How does an antibody grip a surface where prolines and small nonpolar side chains lie among charged residues? It has to cover the greasy parts while leaving each charge with either water or a suitable partner. That is the problem posed by this site on UPF0235 protein KDK06_03800, from a Gammaproteobacteria bacterium. Every structure and binding outcome here is computed rather than measured.

Target sequence: MSWYNWQGADLLLTIHARPNARQAGIDGLHGAALAVRVAAPARDNRANVALCETLADAFAVPRRQVVLERGHGGRDKRLRVIAPPALPDWFLALGGTPPD

Starting antibody Fv: VH: QVQLVQSGAEVKKPGASVKVSCKASGYLLYAYITSWVRQAPGQGIEWMGWIIPMRGKTNYAQKVQGRVTMTTDRSTSTAYMDLRSLRSDDTAVYYCAREEFYDPSFLGGTPYKDVWGQGTTVTVSS VL: DVVMTQSPLSLPVTLGQPASISCRSSQSLVDENGKILLNWFQQRPGQSPRRLIYKASNRLSGVPDRFSGSGSGTDFTLKISRVEAEDVGFYYCMQDLQPPYTFGGGTKVEIK

Predicted complex (target, then binder):
């Protein structure tokens, strides 16, 4: 299972969230997931909001184009980035590729 | 390293077309937005448009809408700007640039590097 | 279109002295995420433009800390705390909130 997957123009990400971090950031891959530090408490709503904000910034999309689809109550999450116009350097460095 | 190299200077007559190339090296052109701007002699910078290769979308400034086509060739890693029906006021230096987004949340990541072509002088004269 | 108005158009400065450039937008540059989509560019004589500041106040890597950006809403300022000889050239603000992306008219910084 891959840490990312394209569904048309949309990027689906498998996320392992690490809440209560001092700073938000991308930790690279953890197994089949992208490890993401979240600078928010582990309360479901706050960590989820911070995660979506972090990825919206990373992909240069409005926050409404980042949708948490699964895993609202846990650390393992499925997240959609709707039609990103570009891919961040870390995505490519981790072996991600653009859609066909 | 990461760079954009543009085609050479062009001299054109009014009514002609010009196609400026912008070859990317050191990065995956398809994964980034490429913008085109121009600067007439002694003037400021005018944005002409951008292309999003991954989405197959373009956006052109109103002043050039209908006369400009921006494309990319993924196999040659080259962006193109084709400006038609040239007029003397199209005389300018044309630049391509990689649009960037900044992600301070990526710890240990490389900060945004500004990537611009060297410019292509297009002179339109009778 | 978002109109960007810069002042002054020409800014002669003594070496080592501060410089301040103003930019005003015809509408707020705050996006739906609360980010301010205002950039500052430098263009040295004979060179391509170079971005100095993004999101109003963030310096790009390699930009000296004597450059700082500030402002919110529609009013923005680029400051150079101590002008050096290499700072000669044109400076432009630019909004990337919405296409068409638009630049200010430019400010020429020169040593007097």
């Amino acid at each position: 299972m891959s840490w990312y997957n394209w569904q048309g123009a949309d990027l689906l990400l498998t996320i392992h969230a690490r809440p209560n971090a001092r700073q938000a950031g991308i930790d690279g891959l953890h197994g089949a997931a992208l490890a993401v530090r979240v600078a928010a408490p582990a309360r479901d709503n706050r960590a989820n909001v911070a995660l979506c904000e972090t990825l919206a910034d990373a992909f240069a999309v409005p926050r409404r184009q980042v949708v948490l689809e699964r895993g609202h109550g846990g650390r393992d999450k499925r997240l959609r980035v709707i039609a990103p116009p570009a891919l961040p350097d870390w995505f490519l460095a981790l072996g991600g590729t653009p859609p066909d | 390293q990461v760079q954009l190299v543009q085609s050479g200077a062009e001299v054109k007559k009014p009514g002609a077309s010009v196609k400026v190339s912008c070859k990317a090296s050191g990065y995956l052109l398809y994964a980034y937005i490429t913008s085109w701007v121009r600067q007439a002699p002694g003037q400021g910078i005018e944005w002409m448009g951008w292309i999003i290769p991954m989405r197959g979308k373009t956006n052109y400034a109103q002043k050039v809408q209908g006369r400009v086509t921006m494309t990319t060739d993924r196999s040659t890693s080259t962006a193109y700007m084709d400006l038609r029906s040239l007029r003397s006021d199209d005389t300018a230096v044309y630049y391509c640039a990689r649009e960037e987004f900044y992600d301070p949340s990526f710890l240990g990541g490389t900060p945004y590097k500004d990537v611009w072509g060297q410019g292509t002088t297009v002179t339109v004269s009778s | 279109d978002v109109v960007m108005t810069q002042s002054p158009l020409s800014l002669p400065v003594t070496l080592g002295q501060p410089a301040s450039i103003s930019c005003r937008s015809s509408q707020s540059l705050v996006d739906e995420n609360g980010k301010i989509l205002l950039n500052w560019f430098q263009q040295r004589p004979g060179q391509s433009p170079r971005r100095l500041i993004y999101k109003a106040s963030n310096r790009l890597s390699g930009v000296p800390d004597r450059f700082s950006g500030s402002g919110s809403g529609t009013d923005f300022t680029l400051k150079i705390s101590r002008v050096e000889a290499e700072d000669v050239g044109f400076y432009y603000c630019m909004q990337d909130l919405q296409p068409p992306y638009t630049f200010g008219g430019g400010t020429k910084v020169e040593i007097k």

Numbering is sequential along each chain. Binder residues are marked VH or VL, and unmarked residues are the target's. Each step is compared with the reference, the best design so far.

VH L107, in CDR-H3, only grazes I26. Could VH L107→I weaken the interaction? Unlikely; it is predicted to stay similar, and the reference stands. Isoleucine brushes I26, R37 and W90, and such light contact probably cannot distinguish the two isomers.

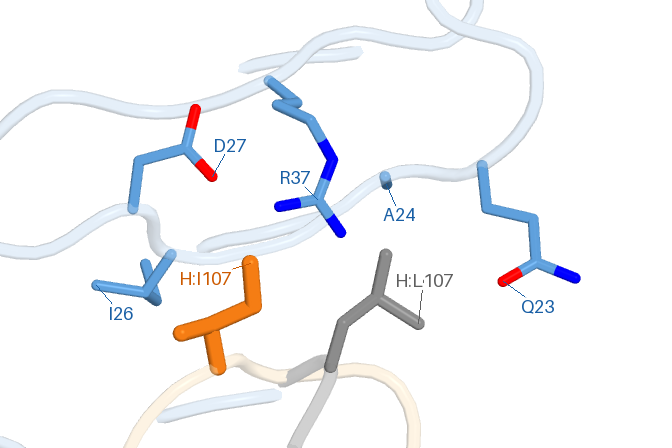
VH L107→I near I26, D27 and R37, with the old side chain gray, the new one orange and target residues blue. Here and below, any dashes link polar atoms that lie close in one sampled model; the description keeps to bonds found in a majority of the models.

VH I52 in CDR-H2 rests on P85, while VL E32 in CDR-L1 lies against P62 and forms a salt bridge with R64. Is the binder worse after VH I52→L + VL E32→K? Yes, it is predicted to bind far worse. Leucine still meets P85, but lysine finds no lasting partner. Putting a positive charge near R64 is the likelier cause, though neither change is tested alone.

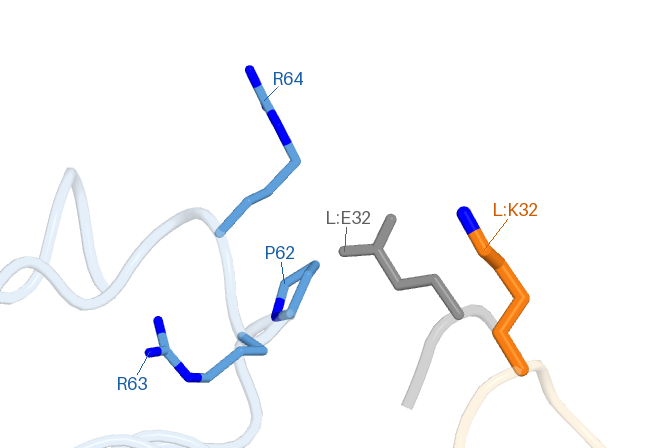
VL E32→K beside P62, R63 and R64.

VH G56 has no stable contact, VH F101 in CDR-H3 covers A60, A86, L87 and P88, and VH L107 skims I26. Does VH G56→R + F101→N + L107→I make binding better? No, predicted binding stays about the same. Arginine engages nothing and isoleucine still skims I26. Asparagine keeps A86 and L87 and hydrogen-bonds to the L87 backbone, perhaps making up for the lost ring.

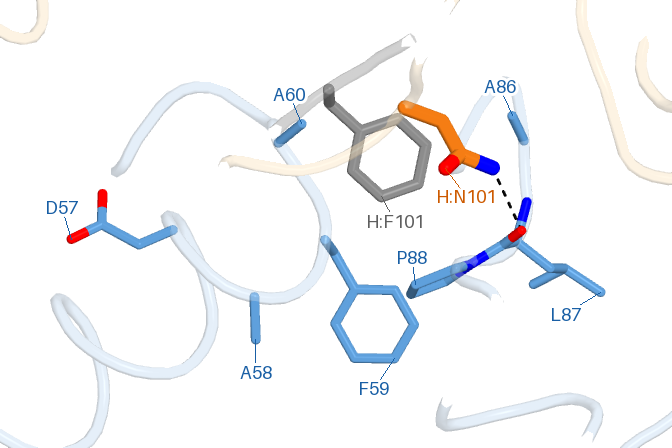
VH F101→N with A60, A86, L87 and P88.

VH R55 in CDR-H2 leans on A83, VH F101 covers its nonpolar patch, and VL N33 lies against R63, hydrogen-bonding to its backbone. What happens with VH R55→Y + VH F101→L + VL N33→R? Predicted binding deteriorates sharply. The complex cannot be modelled reliably, so the new contacts are unknown. An arginine near R63 could be repelled, but any of the three changes may be responsible.

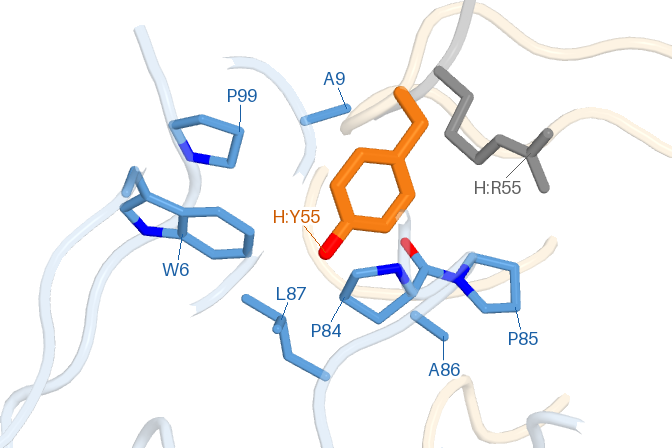
VH R55→Y, laid onto the earlier design's pose, near A9, P84 and P85.

VH Y32 in CDR-H1 hydrogen-bonds to D89 and touches L92, while VH D103 in CDR-H3 grazes D57, A58 and W90. What is the outcome of VH Y32→H + D103→E? A predicted improvement, and this pair becomes the reference. Histidine lightly touches A86, L87 and D89, and glutamate brushes P88, D89 and W90. These faint contacts do not explain the gain.

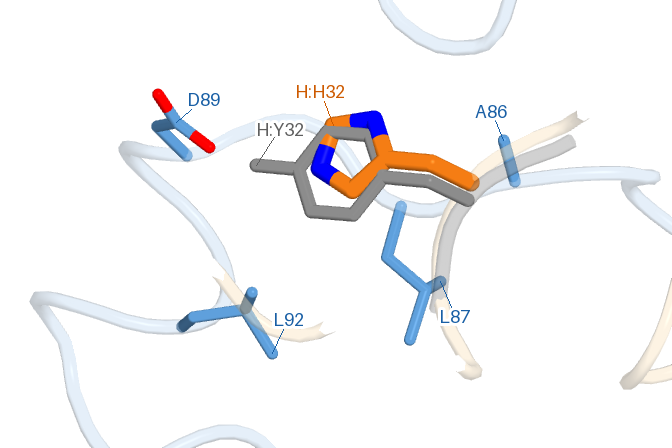
VH Y32→H with A86, L87, D89 and L92.

VH Y102 sits at the fringe of D57 and A58. Does VH Y102→F weaken the interaction? No, the modelled interaction is essentially unaffected, and the change is set aside. Phenylalanine sits just as loosely, suggesting that the hydroxyl contributes little.

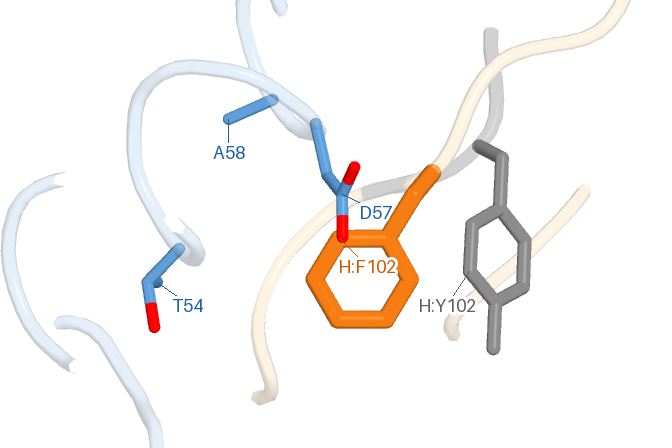
VH Y102→F near T54, D57 and A58.

VH I33 in CDR-H1 presses on P85, VH F101 meets A60, and VH E103 brushes P88, D89 and W90. Could VH I33→F + F101→L + E103→R weaken the interaction? Yes, it likely does. Leucine keeps A60 and arginine only grazes D57, while the new phenylalanine meets A86 instead of P85. Losing the fit against proline may matter, but the changes are not separated.

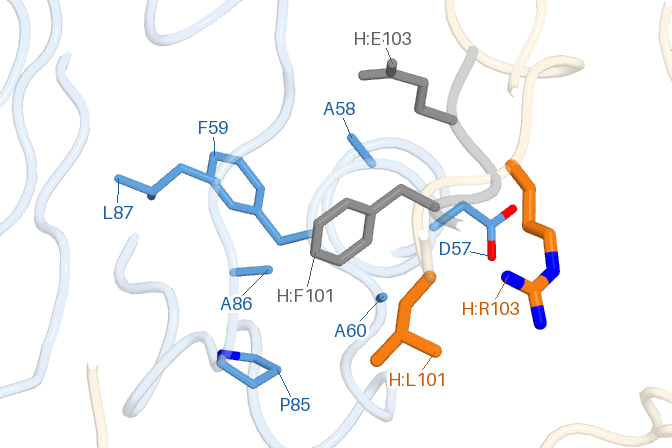
VH F101→L + E103→R with D57, A60, A86 and L87.

VH S105 in CDR-H3 makes glancing contact with G25, I26 and R37. Is the binder worse after VH S105→Y? No, it is predicted to bind about the same, so the reference stays. Tyrosine reaches T54 and D57 and hydrogen-bonds to D57. Stripping water from that carboxylate may cost as much as the bond returns.

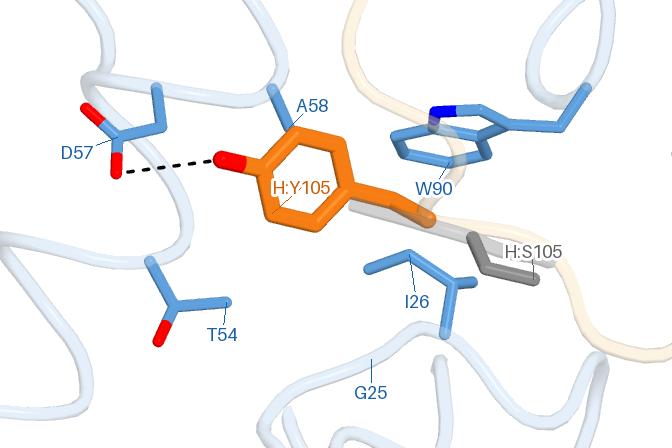
VH S105→Y with G25, I26, T54 and D57.

VH R55 lies against A83 and hydrogen-bonds to its backbone. Does VH R55→V make binding better? No, it is predicted to bind worse. Valine still touches A83 but has no side-chain donor, so the lost hydrogen bond is a plausible cause.

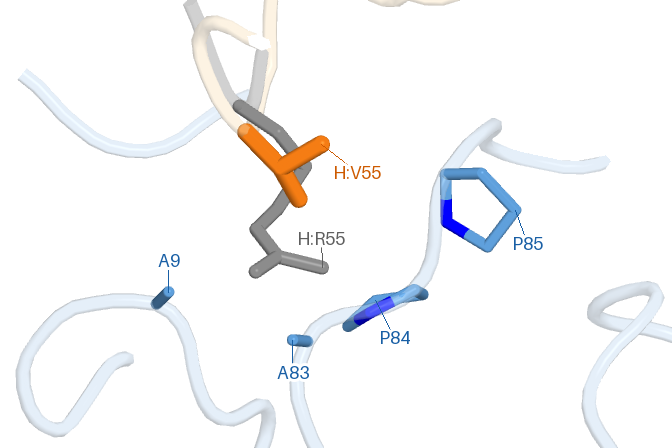
VH R55→V beside A83, P84 and P85.

VH Y102 skims D57 and A58, VH S105 skims G25, I26 and R37, and VH L107 has no lasting contact. What happens with VH Y102→F + S105→Y + L107→I? Binding probably improves, and all three are carried forward. Phenylalanine makes no stable contact, but tyrosine settles against A24, T54, D57 and A58 and hydrogen-bonds to D57. The backbones of VH Y105 and VH I107 both hydrogen-bond to that of I26. Each change looked neutral alone, so together they may seat the loop against this strand edge.

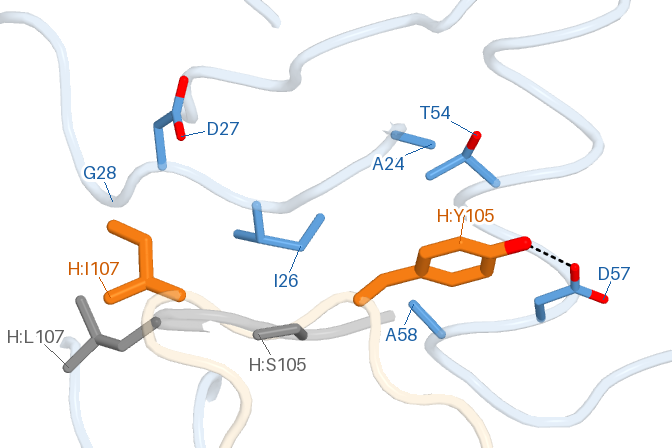
VH S105→Y + L107→I with A24, I26, T54, D57 and A58.

VH I52 rests on P85, VH E103 lies against D57, and VH Y105 holds its new contacts, including the bonds to I26 and D57. What is the outcome of VH I52→T + E103→D + Y105→S? A large predicted reduction. Threonine hardly reaches P85, aspartate loses contact, and serine only brushes A24 and R37. Smaller side chains probably loosen both CDR-H2 and CDR-H3, in unknown proportion.

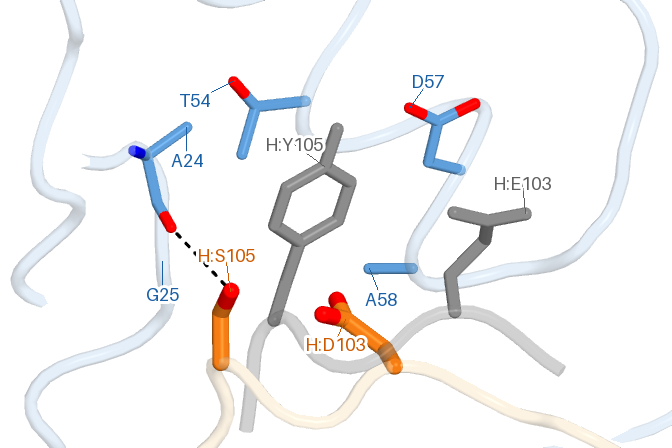
VH Y105→S + E103→D with A24, T54, D57 and A58.

VH Y30 in CDR-H1 sits on P98, VH Y105 bonds to I26 and D57, and VH I107 bonds to the I26 backbone. Does VH Y30→A + Y105→F + I107→F weaken the interaction? Yes, it is predicted to. Alanine leaves P98, VH F105 meets G25, I26 and A58, and VH F107 meets D27, G28 and L94. The added packing apparently fails to repay the lost hydrogen bonds and proline contact.

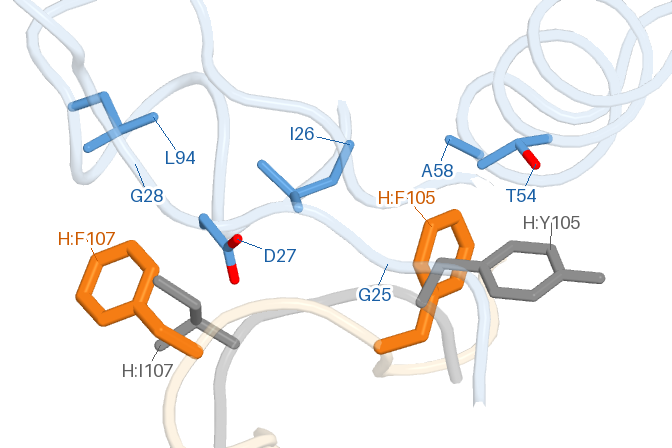
VH Y105→F + I107→F with G25, I26, D27, A58 and L94.

In this reference, VH F101 only grazes A60. Could VH F101→N weaken the interaction? Unlikely; predicted binding stays similar, and phenylalanine remains. Asparagine grazes A60 too, so the ring seems dispensable in this pose.

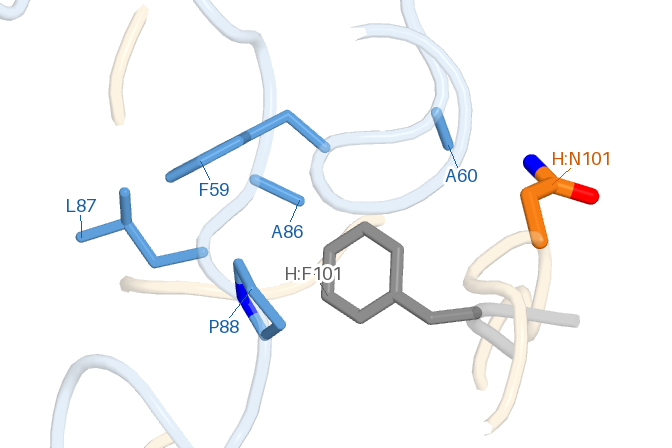
VH F101→N near F59, A60 and L87.

VH H32 lightly touches A86, L87 and D89. Is the binder worse after VH H32→R? No, it is predicted to bind better and becomes the reference. Arginine forms a salt bridge with D89, replacing one from VH R98, and VH F101 gains contact with F59. A long, dependably positive side chain probably suits this aspartate better than a mostly neutral histidine.

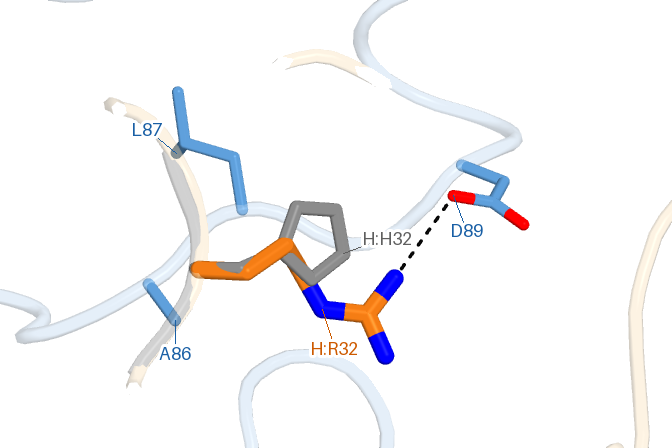
VH H32→R with A86, L87 and D89.

VH Y105 now lies against A24 and G25, and VH I107 skims I26 and D27. Does VH Y105→E + I107→S make binding better? No, predicted binding stays about the same, and the reference is kept. Glutamate forms a salt bridge with R37, serine hydrogen-bonds to D27, and both backbones bond to I26. Polar pairing seems able to stand in for nonpolar packing here.

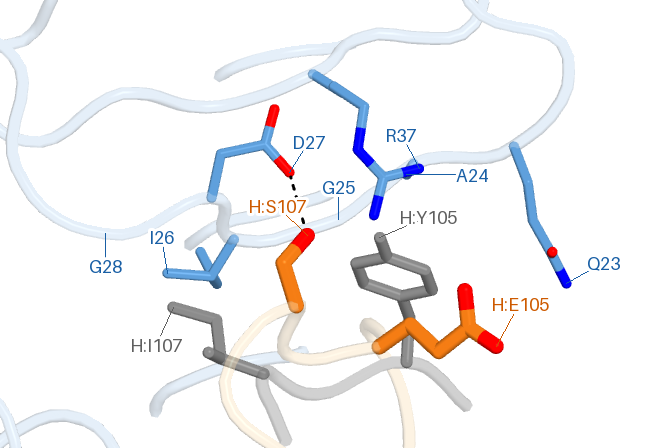
VH Y105→E + I107→S with I26, D27 and R37.

VH Y30 sits on P98, and VH F101 spans F59, A60, A86, L87 and P88. What happens with VH Y30→I + F101→Y? Binding probably deteriorates. Isoleucine keeps P98, but tyrosine retains only A60, and VH M54 slips off P98 and P99. That slip also accompanied VH Y30→A, hinting that the VH Y30 ring helps position its neighbor, although the added hydroxyl may also fit poorly.

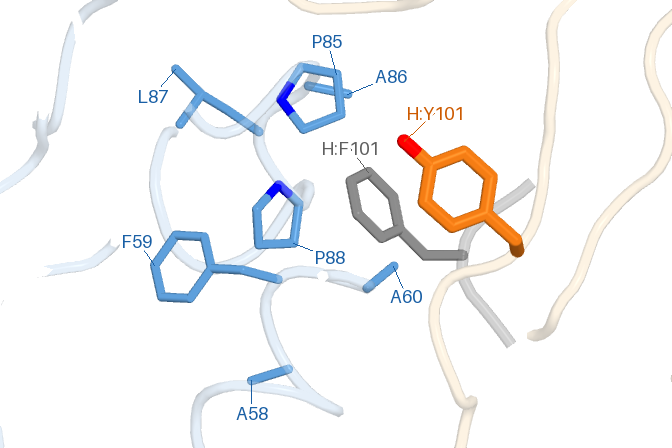
VH F101→Y with F59, A60, A86, L87 and P88.

VH I33 presses on P85. What is the outcome of VH I33→L? A predicted reduction. Leucine leaves P85 and just brushes A86, VH F101 loses F59, A86 and L87, and VH E100 ends up near the like-charged D89. Phenylalanine also missed P85, so isoleucine's branch close to the backbone probably supplies the fit.

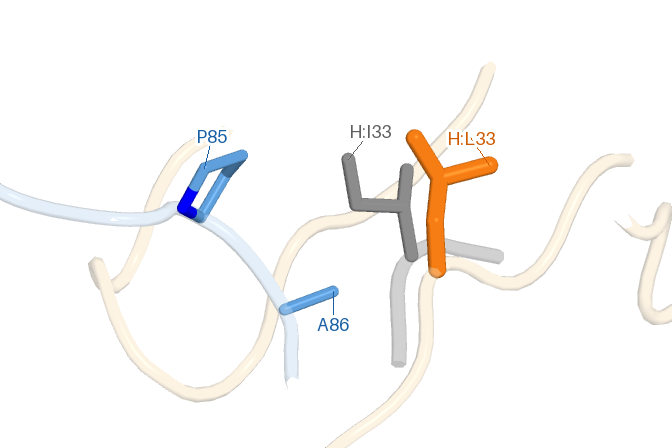
VH I33→L beside P85 and A86.

VH E103 makes slight contact with D57. Does VH E103→D weaken the interaction? No, the modelled interaction is essentially unaffected, and glutamate stays. Aspartate lies against D57 despite their like charges. This tolerance suggests that the earlier gain with VH D103→E owed more to the accompanying histidine.

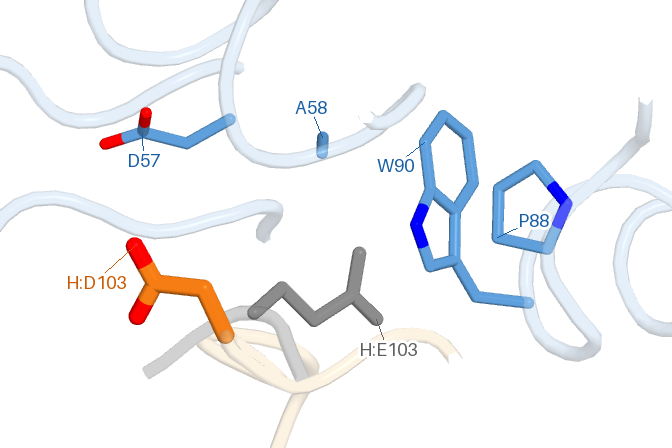
VH E103→D with D57, A58, P88 and W90.

The best design overall carries VH Y32→R + Y102→F + D103→E + S105→Y + L107→I. It is predicted to bind far better than the start, with a confidently modelled interface.

Final sequence: VH: QVQLVQSGAEVKKPGASVKVSCKASGYLLYARITSWVRQAPGQGIEWMGWIIPMRGKTNYAQKVQGRVTMTTDRSTSTAYMDLRSLRSDDTAVYYCAREEFFEPYFIGGTPYKDVWGQGTTVTVSS VL: DVVMTQSPLSLPVTLGQPASISCRSSQSLVDENGKILLNWFQQRPGQSPRRLIYKASNRLSGVPDRFSGSGSGTDFTLKISRVEAEDVGFYYCMQDLQPPYTFGGGTKVEIK

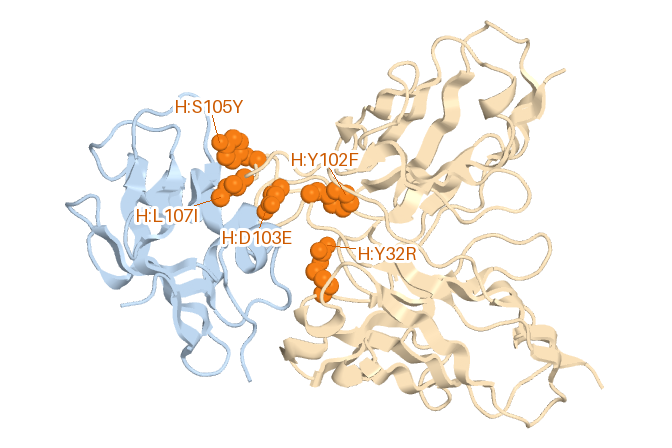
The final complex, with the target pale blue, the binder pale orange and side chains that differ from the start as orange spheres.

So what does this target want? The predictions favor close nonpolar cover for its proline-rich loops: isoleucines at VH 33 and 52 on P85, VH Y30 and VH L28 on P98, and VH M54 across A86, L87, P98 and P99, with VH A31 bonding to the L87 backbone. They also favor opposite charges, with VH R32 at D89, VL E32 at R64 and VL K35 at D57, while VL N33 bonds to the R63 backbone. In CDR-H3, VH 101 accepts phenylalanine or asparagine, VH 103 takes either acid, and VH 105 and 107 can be a tyrosine and isoleucine or a glutamate and serine matched to R37 and D27.

The predictions argue against leucine at VH 33 and valine at VH 55. Less certainly, since these changes came in groups, they discourage positive side chains facing R63 and R64, replacing VH I52, and removing the ring of VH Y30.